# Mutating a nanobody against a bacterial ATPase

The target is a bacterial ATPase, or possibly one domain of it. Every structure and effect on binding here is a computed estimate, plausible but unmeasured.

Target: MEKIYIIGDIHTVSVFRLSGVEGVVSTADNALSKLEEIIVKRDAGIVLMTNDLAADLQARIREINLSMPSPVVIEIPAIDDTGGFRKSAMNYISEALGISL

Starting nanobody: QVQLQESGGGLVQAGGSLRLSCAASGRISRKYNMGWFRQAPGTEREFVAAIIRLIDSTYYADSVKGRFTISIDKAKNTVYLQMNSLKPEDTAVYYCAAGRFFNSAGSPAYWGQGTQVTVSS

Structure prediction before any mutation:
């Protein structure tokens, strides 16, 4: 059983840590190195990453998702970009995988 | 190549139970999720239940929540669907699926041939 990580700003990470997701606070400048640190640990099943931090990493994210046995990287909105509407980590995951709840 | 073999379908009276099995042969990527879908005549295939293998999380359609339980034996690459308190509206062909994504917009999924479940009143 592998972990769920989130890479995001402090507000987003704080929300998801309350639900047992492993939090990684990052900025755009550090997002790639934080993602690679997680990959090297080999304990990630899913990495949630906010859209703003993933914006310049699309080629690497595609490579991870298509070519590696784990993790799956899923983009989500930062908490401040949701307009106050909040989905759980599990809801974001199900949507990304094509599971209609 | 992955092949999926369902078993356990049949005819059962309302209120009864069935246990479906789906054995996967061949090598399955750890990114492949497994689940169950169903289709009644004249309707679109609908989601029933899934397991996310990397994190061992389960999902259920609202219509079956509390009555159906999905489980996996990872050593056997076999997923199960325990169906309790069956209703006539559960009558359908049940399909096992395995893949990274279950929708047609993503990667191709593997599908079994389906097993008929008929619930009579």
């Amino acid at each position: 059983m592998e972990k769920i990580y989130i890479i995001g700003d402090i507000h987003t990470v704080s929300v998801f840590r309350l639900s047992g997701v492993e939090g990684v606070v990052s900025t755009a400048d550090n997002a790639l190195s934080k993602l690679e640190e997680i990959i090297v640990k080999r304990d990630a099943g899913i990495v949630l990453m906010t859209n703003d931090l993933a914006a310049d990493l699309q080629a690497r994210i595609r490579e991870i998702n298509l070519s590696m046995p784990s993790p799956v990287v899923i983009e989500i909105p930062a908490i401040d970009d949701t307009g106050g509407f909040r989905k759980s980590a599990m809801n974001y995951i199900s949507e990304a995988l094509g599971i209609s709840l | 190549q992955v092949q999926l073999q369902e078993s356990g379908g049949g005819l059962v009276q309302a209120g009864g139970s069935l246990r479906l099995s789906c054995a996967a042969s061949g090598r399955i990527s750890r990114k492949y999720n497994m689940g169950w879908f169903r289709q009644a005549p004249g309707t679109e295939r609908e989601f029933v239940a899934a397991i996310i293998r990397l994190i061992d999380s389960t999902y259920y359609a609202d219509s079956v929540k509390g009555r159906f339980t999905i489980s996996i034996d990872k050593a056997k690459n076999t997923v199960y669907l325990q169906m309790n308190s069956l209703k006539p509206e559960d009558t359908a062909v049940y399909y096992c699926a395995a893949g990274r994504f279950f929708n047609s917009a993503g990667s191709p999924a593997y599908w079994g041939q389906g097993t008929q479940v008929t619930v009579s009143s």

Numbering runs sequentially along each chain, and mutations are always the binder's.

How does the nanobody sit? In CDR1, R30 forms a salt bridge with target E2, while K31 hydrogen-bonds to the backbone of target I64, N65, M68 and P71. CDR2 covers target I4, G45, I46, M90 and L97. CDR3 reaches target L66 and A96 to I99, and framework F47 meets target I99 and L101.

## Trial 1: R100N

What does a shorter, neutral side chain do in CDR3?

Result: R100N is predicted to diminish binding sharply, and no reliable pose emerges. The arginine lies against target L66 and hydrogen-bonds to its backbone, a reach asparagine probably lacks.

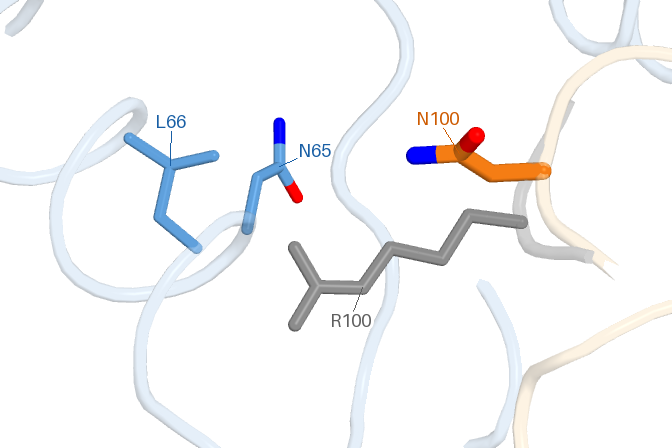
R100N overlaid on the earlier pose near target N65 and L66, with the old side chain gray, the new one orange and target residues blue. Only one of the repeated predictions is pictured each time, with dashes for its possible hydrogen bonds; the text goes by what most predictions agree on, which may be fewer bonds.

## Trial 2: R100W

What about tryptophan there?

Result: It comes out far behind in the prediction, with its placement uncertain. Both replacements give up a long, flexible, positive side chain, which may be what suits target L66's backbone.

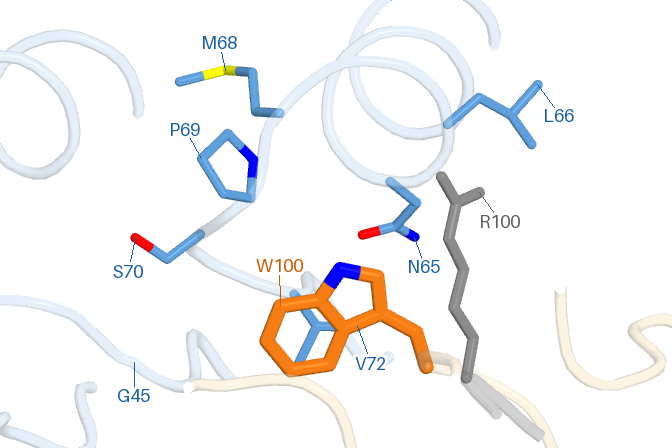
R100W with target N65, L66 and M68.

## Trial 3: I52T

How does threonine fare in CDR2?

Result: I52T is far inferior by the score and cannot be docked reliably. Isoleucine touches target L97, and smaller, polar threonine likely covers that hydrocarbon poorly.

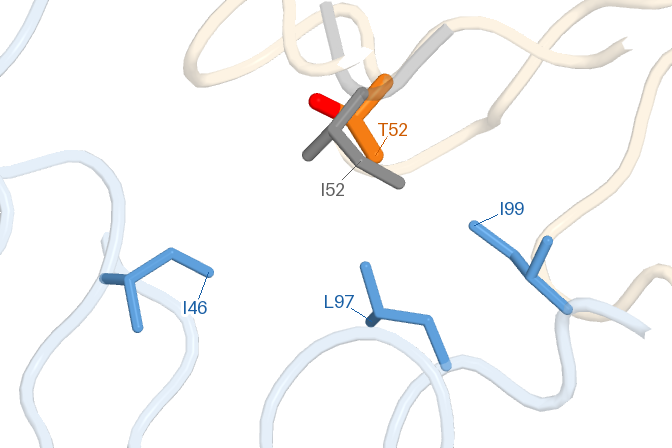
I52T with target I46, L97 and I99.

## Trial 4: L54Y/D56L

What follows from adding a ring and removing a charge?

Result: Predicted binding falls steeply, and the pose is unresolved. L54 meets target G45 and S70 and shares a backbone hydrogen bond with target E2, while D56 touches target M1. Either mutation could be responsible.

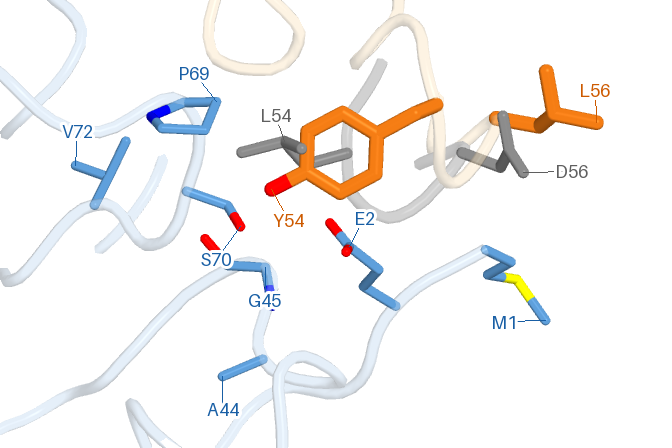
L54Y/D56L overlaid on the earlier pose near target M1, E2 and G45.

## Trial 5: I55L

Does moving a methyl branch matter?

Result: I55L lands far behind in the prediction, without a settled pose. Isoleucine nestles against target I4, G45 and I46. Leucine is equally large and similarly hydrophobic, so shape seems important.

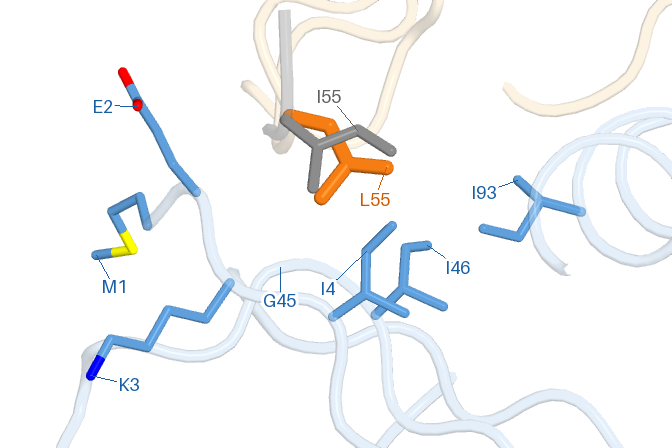
I55L with target I4, G45 and I46.

## Trial 6: N33H

What does histidine bring to CDR1?

Result: N33H is predicted to diminish binding. Histidine rests on target L97, which asparagine only grazes, but L54, D56 and F101 lose touch with target S70, M1 and A96, respectively. The ring may nudge the neighboring loops aside.

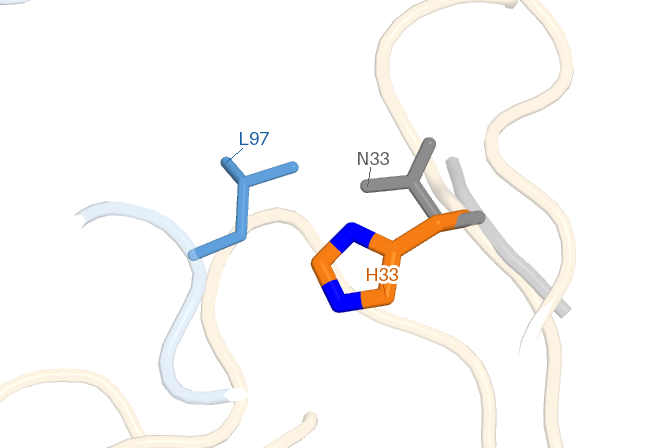
N33H with target L97.

## Trial 7: K31R/L54F

What happens when two contacting residues grow?

Result: The pair is far inferior by the score, with no dependable pose. Arginine may fit poorly among lysine's backbone partners in target I64 to P71, or phenylalanine may crowd target G45. This trial cannot separate them.

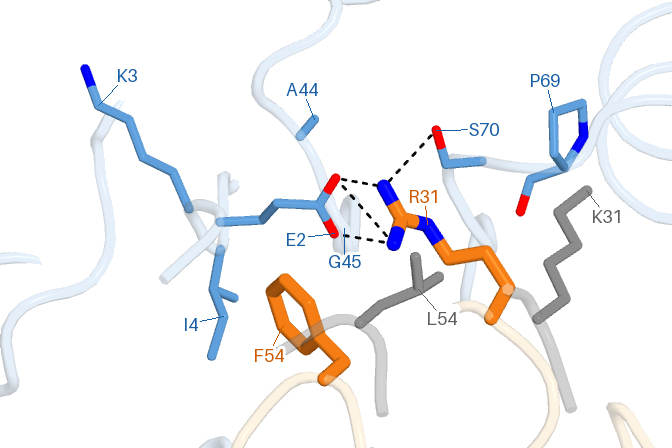
K31R/L54F with target G45, P69 and S70.

## Trial 8: Y59D

How does an acid do in tyrosine's place?

Result: Y59D is predicted to diminish binding greatly, leaving the pose in doubt. Tyrosine hydrogen-bonds to target M90's backbone and covers target M90, S94, I99 and L101. Burying a charge on this mostly hydrophobic patch is probably costly.

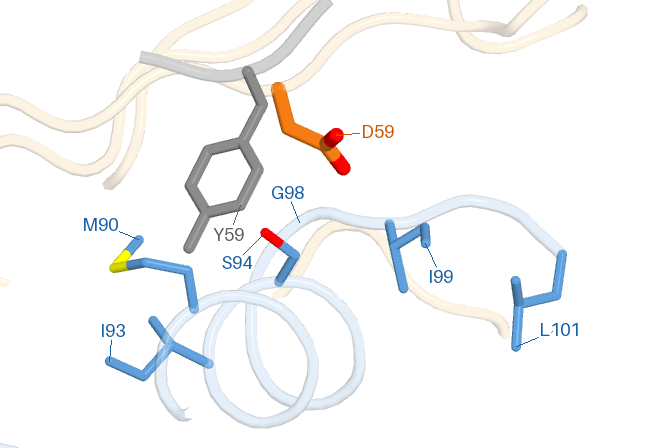
Y59D with target M90, S94, I99 and L101.

## Trial 9: Y59I

And isoleucine at the same position?

Result: Y59I is predicted to boost binding and joins the best design so far. It retains target M90, I99 and L101 but drops the hydrogen bond and target S94. Elsewhere, F101 gains target V72, and L54 loses its bond to target E2. Hydrophobic cover apparently matters more here than tyrosine's hydroxyl.

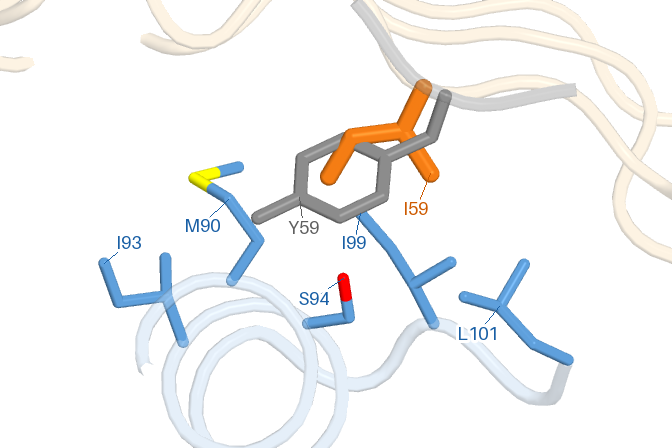
Y59I with target M90, I99 and L101.

## Trial 10: L54F

What does this phenylalanine do without K31R?

Result: L54F comes out far behind in the prediction. It keeps target G45 and trades target S70 for I46, while I52 gains target I99. These contacts do not explain the drop, though the ring may be too bulky.

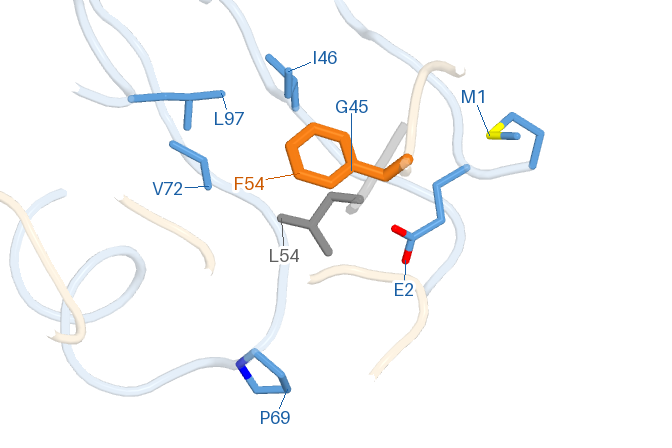
L54F with target G45 and I46.

## Trial 11: F102K

What if lysine replaces a CDR3 ring?

Result: F102K is superior by the score and is carried forward alongside Y59I. Phenylalanine touches target I99 and pairs backbones with target L97. Lysine instead pairs backbones with target A96, lies along target A96 and G98, and hydrogen-bonds to target E95's backbone. Its charge may suit the exposed carbonyls at this helix end.

N33, L54 and F101 also gain target L97, V72 and I46, respectively, while D56 and N103 lose target M1 and G98.

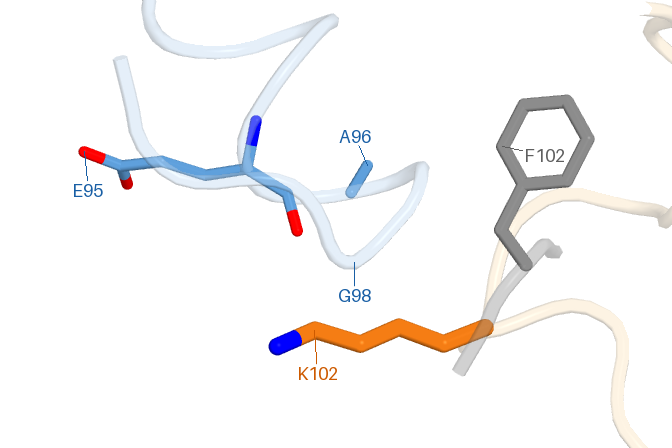
F102K with target E95, A96 and G98, the old binder overlaid on the new pose.

## Trial 12: I52T

How does threonine fare in this background?

Result: I52T again falls far behind in the prediction, with no trustworthy pose. Isoleucine now contacts target I93, another hydrophobic partner that threonine presumably serves poorly.

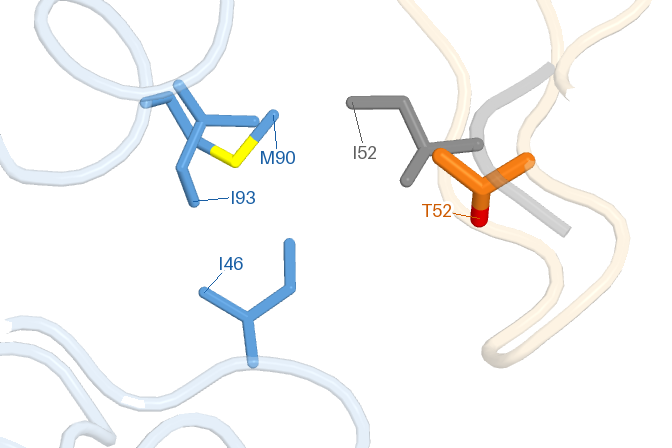
I52T overlaid on the earlier pose near target I46, M90 and I93.

## Trial 13: I59Y/F101K

What about restoring tyrosine while adding another lysine?

Result: Together they are predicted to diminish binding severely, and docking is inconclusive. I59 touches target M90 and S94, while F101 sits among target I46, V72, I74, I93, A96 and L97. A charge in that hydrophobic pocket is a likely cause, but the reversal may contribute.

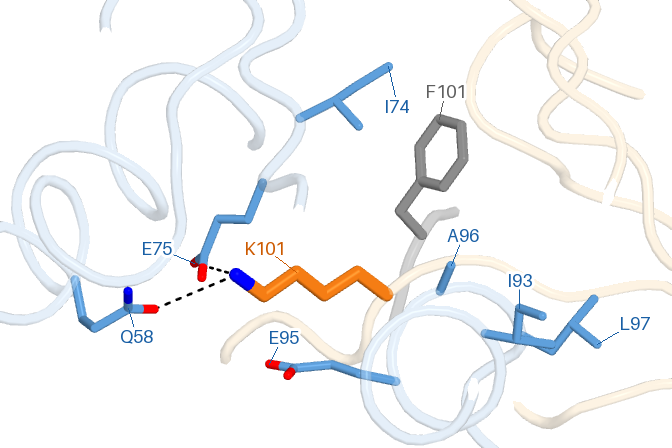
F101K with target I74, I93, A96 and L97.

## Trial 14: S29D/L54I

How do a CDR1 acid and a rebranched CDR2 residue combine?

Result: The pair comes out ahead in the prediction, and both mutations enter the best design so far. Position 29 has no lasting target contact before or after. Position 54 keeps target G45 and exchanges target V72 for I46. Framework F37 gains target S100, and R100 regains its bond to target L66. Neither mutation can be credited alone.

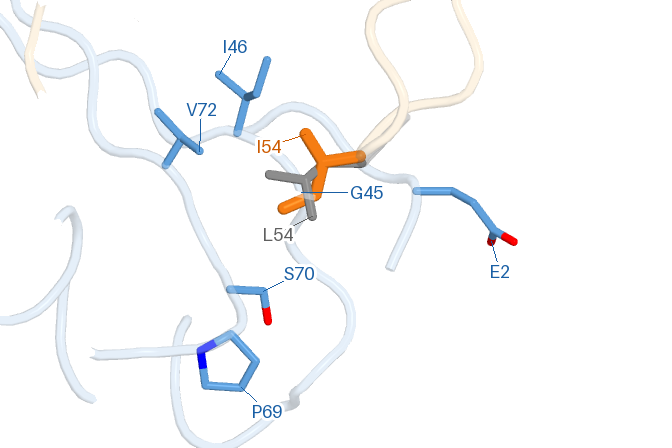
L54I with target G45, I46 and V72.

## Trial 15: F101V

What does a smaller hydrophobic residue do in the pocket?

Result: F101V is far inferior by the score. Valine keeps only target V72 and L97, probably leaving the pocket underfilled. F47 and A50 gain target I99, but F37 loses target S100, and R100 loses its bonds to target L66 and G98.

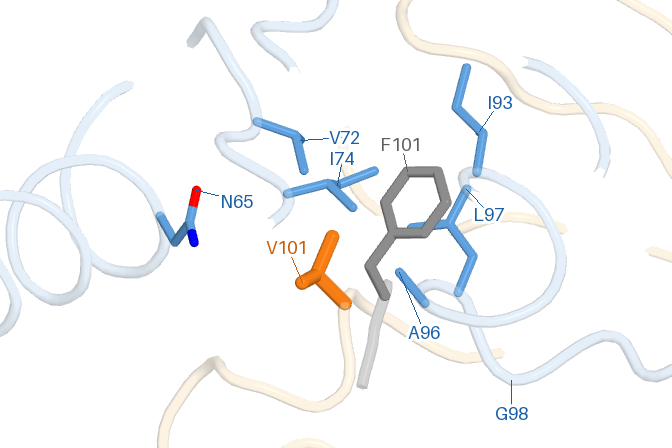
F101V with target V72, I74, I93 and L97.

## Trial 16: N33H/A50R

What comes of pairing histidine with a new arginine?

Result: Predicted binding drops heavily, and no convincing pose appears. N33 touches target L97, and A50 just brushes target L97 and I99. Arginine may crowd these hydrophobic residues, but N33H already trailed alone, so both could contribute.

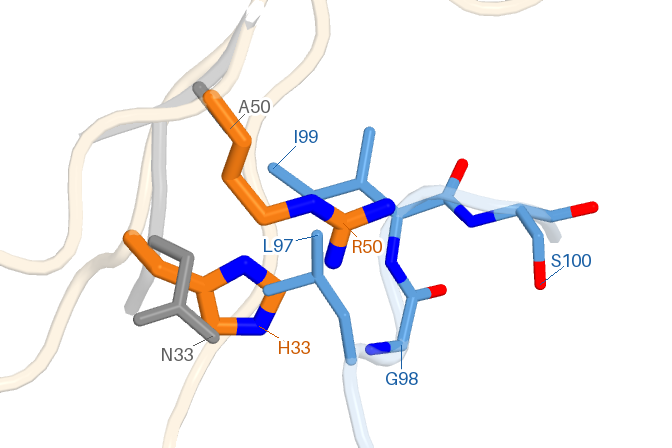
N33H/A50R overlaid on the earlier pose near target L97 and I99.

## Trial 17: K31M

What happens with similar length but no charge?

Result: K31M is predicted to diminish binding drastically, with its orientation undetermined. Methionine could mimic lysine's contact with target P69, S70 and V72, but cannot donate its hydrogen bonds to target I64, N65, M68 and P71. The amino group appears to be the anchor.

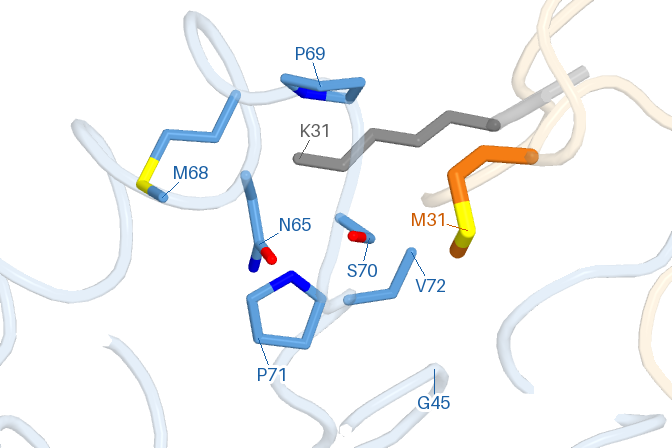
K31M with target N65, M68 and P71.

## Trial 18: K31V/K102R

What if both these lysines change?

Result: The variant comes out far behind in the prediction and lacks a reliable pose. Valine cannot supply K31's hydrogen bonds, and arginine may alter K102's fit against target E95 to L97. K31M suggests the first loss could suffice, leaving K102R's effect unknown.

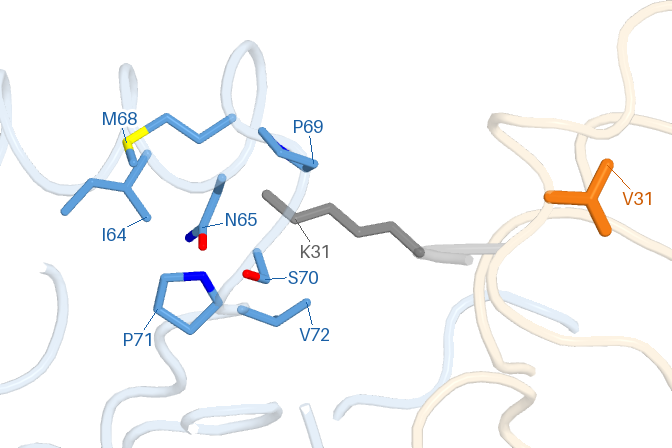
K31V overlaid on the earlier pose near target I64, N65, M68 and P71.

## The final design

The overall best, from trial 14, carries S29D/L54I/Y59I/F102K. It is far superior to the start by the score, and its interface is predicted with confidence.

Final nanobody: QVQLQESGGGLVQAGGSLRLSCAASGRIDRKYNMGWFRQAPGTEREFVAAIIRIIDSTIYADSVKGRFTISIDKAKNTVYLQMNSLKPEDTAVYYCAAGRFKNSAGSPAYWGQGTQVTVSS

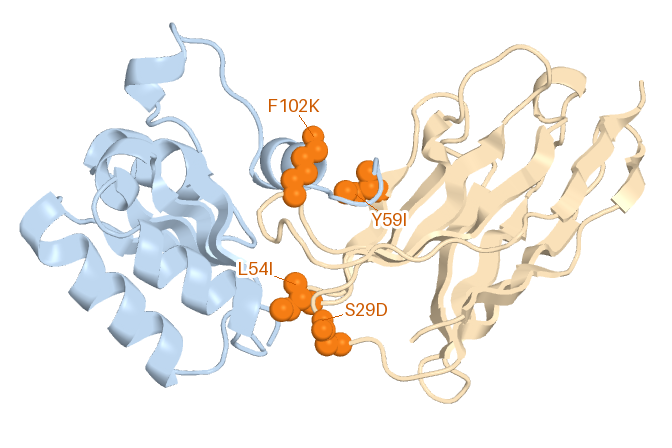
The final complex, with the target pale blue, the binder pale orange and changed side chains as orange spheres.

## What does this target want?

The predictions favor long, positive side chains where the target exposes backbone: binder K31 at the target's I64 to P71 turn, R100 at target L66, and K102 at target E95.

Elsewhere they favor well-fitted hydrophobic residues. Binder F101 fills the pocket between target I46, V72, I74 and the helix end around A96. Binder I52 covers target L97, I55 fits target I4, G45 and I46, and I59 meets target M90. Leucine or isoleucine suits binder position 54, beside target G45.

They disfavor replacing binder K31 or R100, shrinking F101, putting rings at 33 or 54, and placing threonine at 52 or an acid at 59. Even leucine for isoleucine at 55 is predicted to be costly, so shape needs as much attention as chemistry.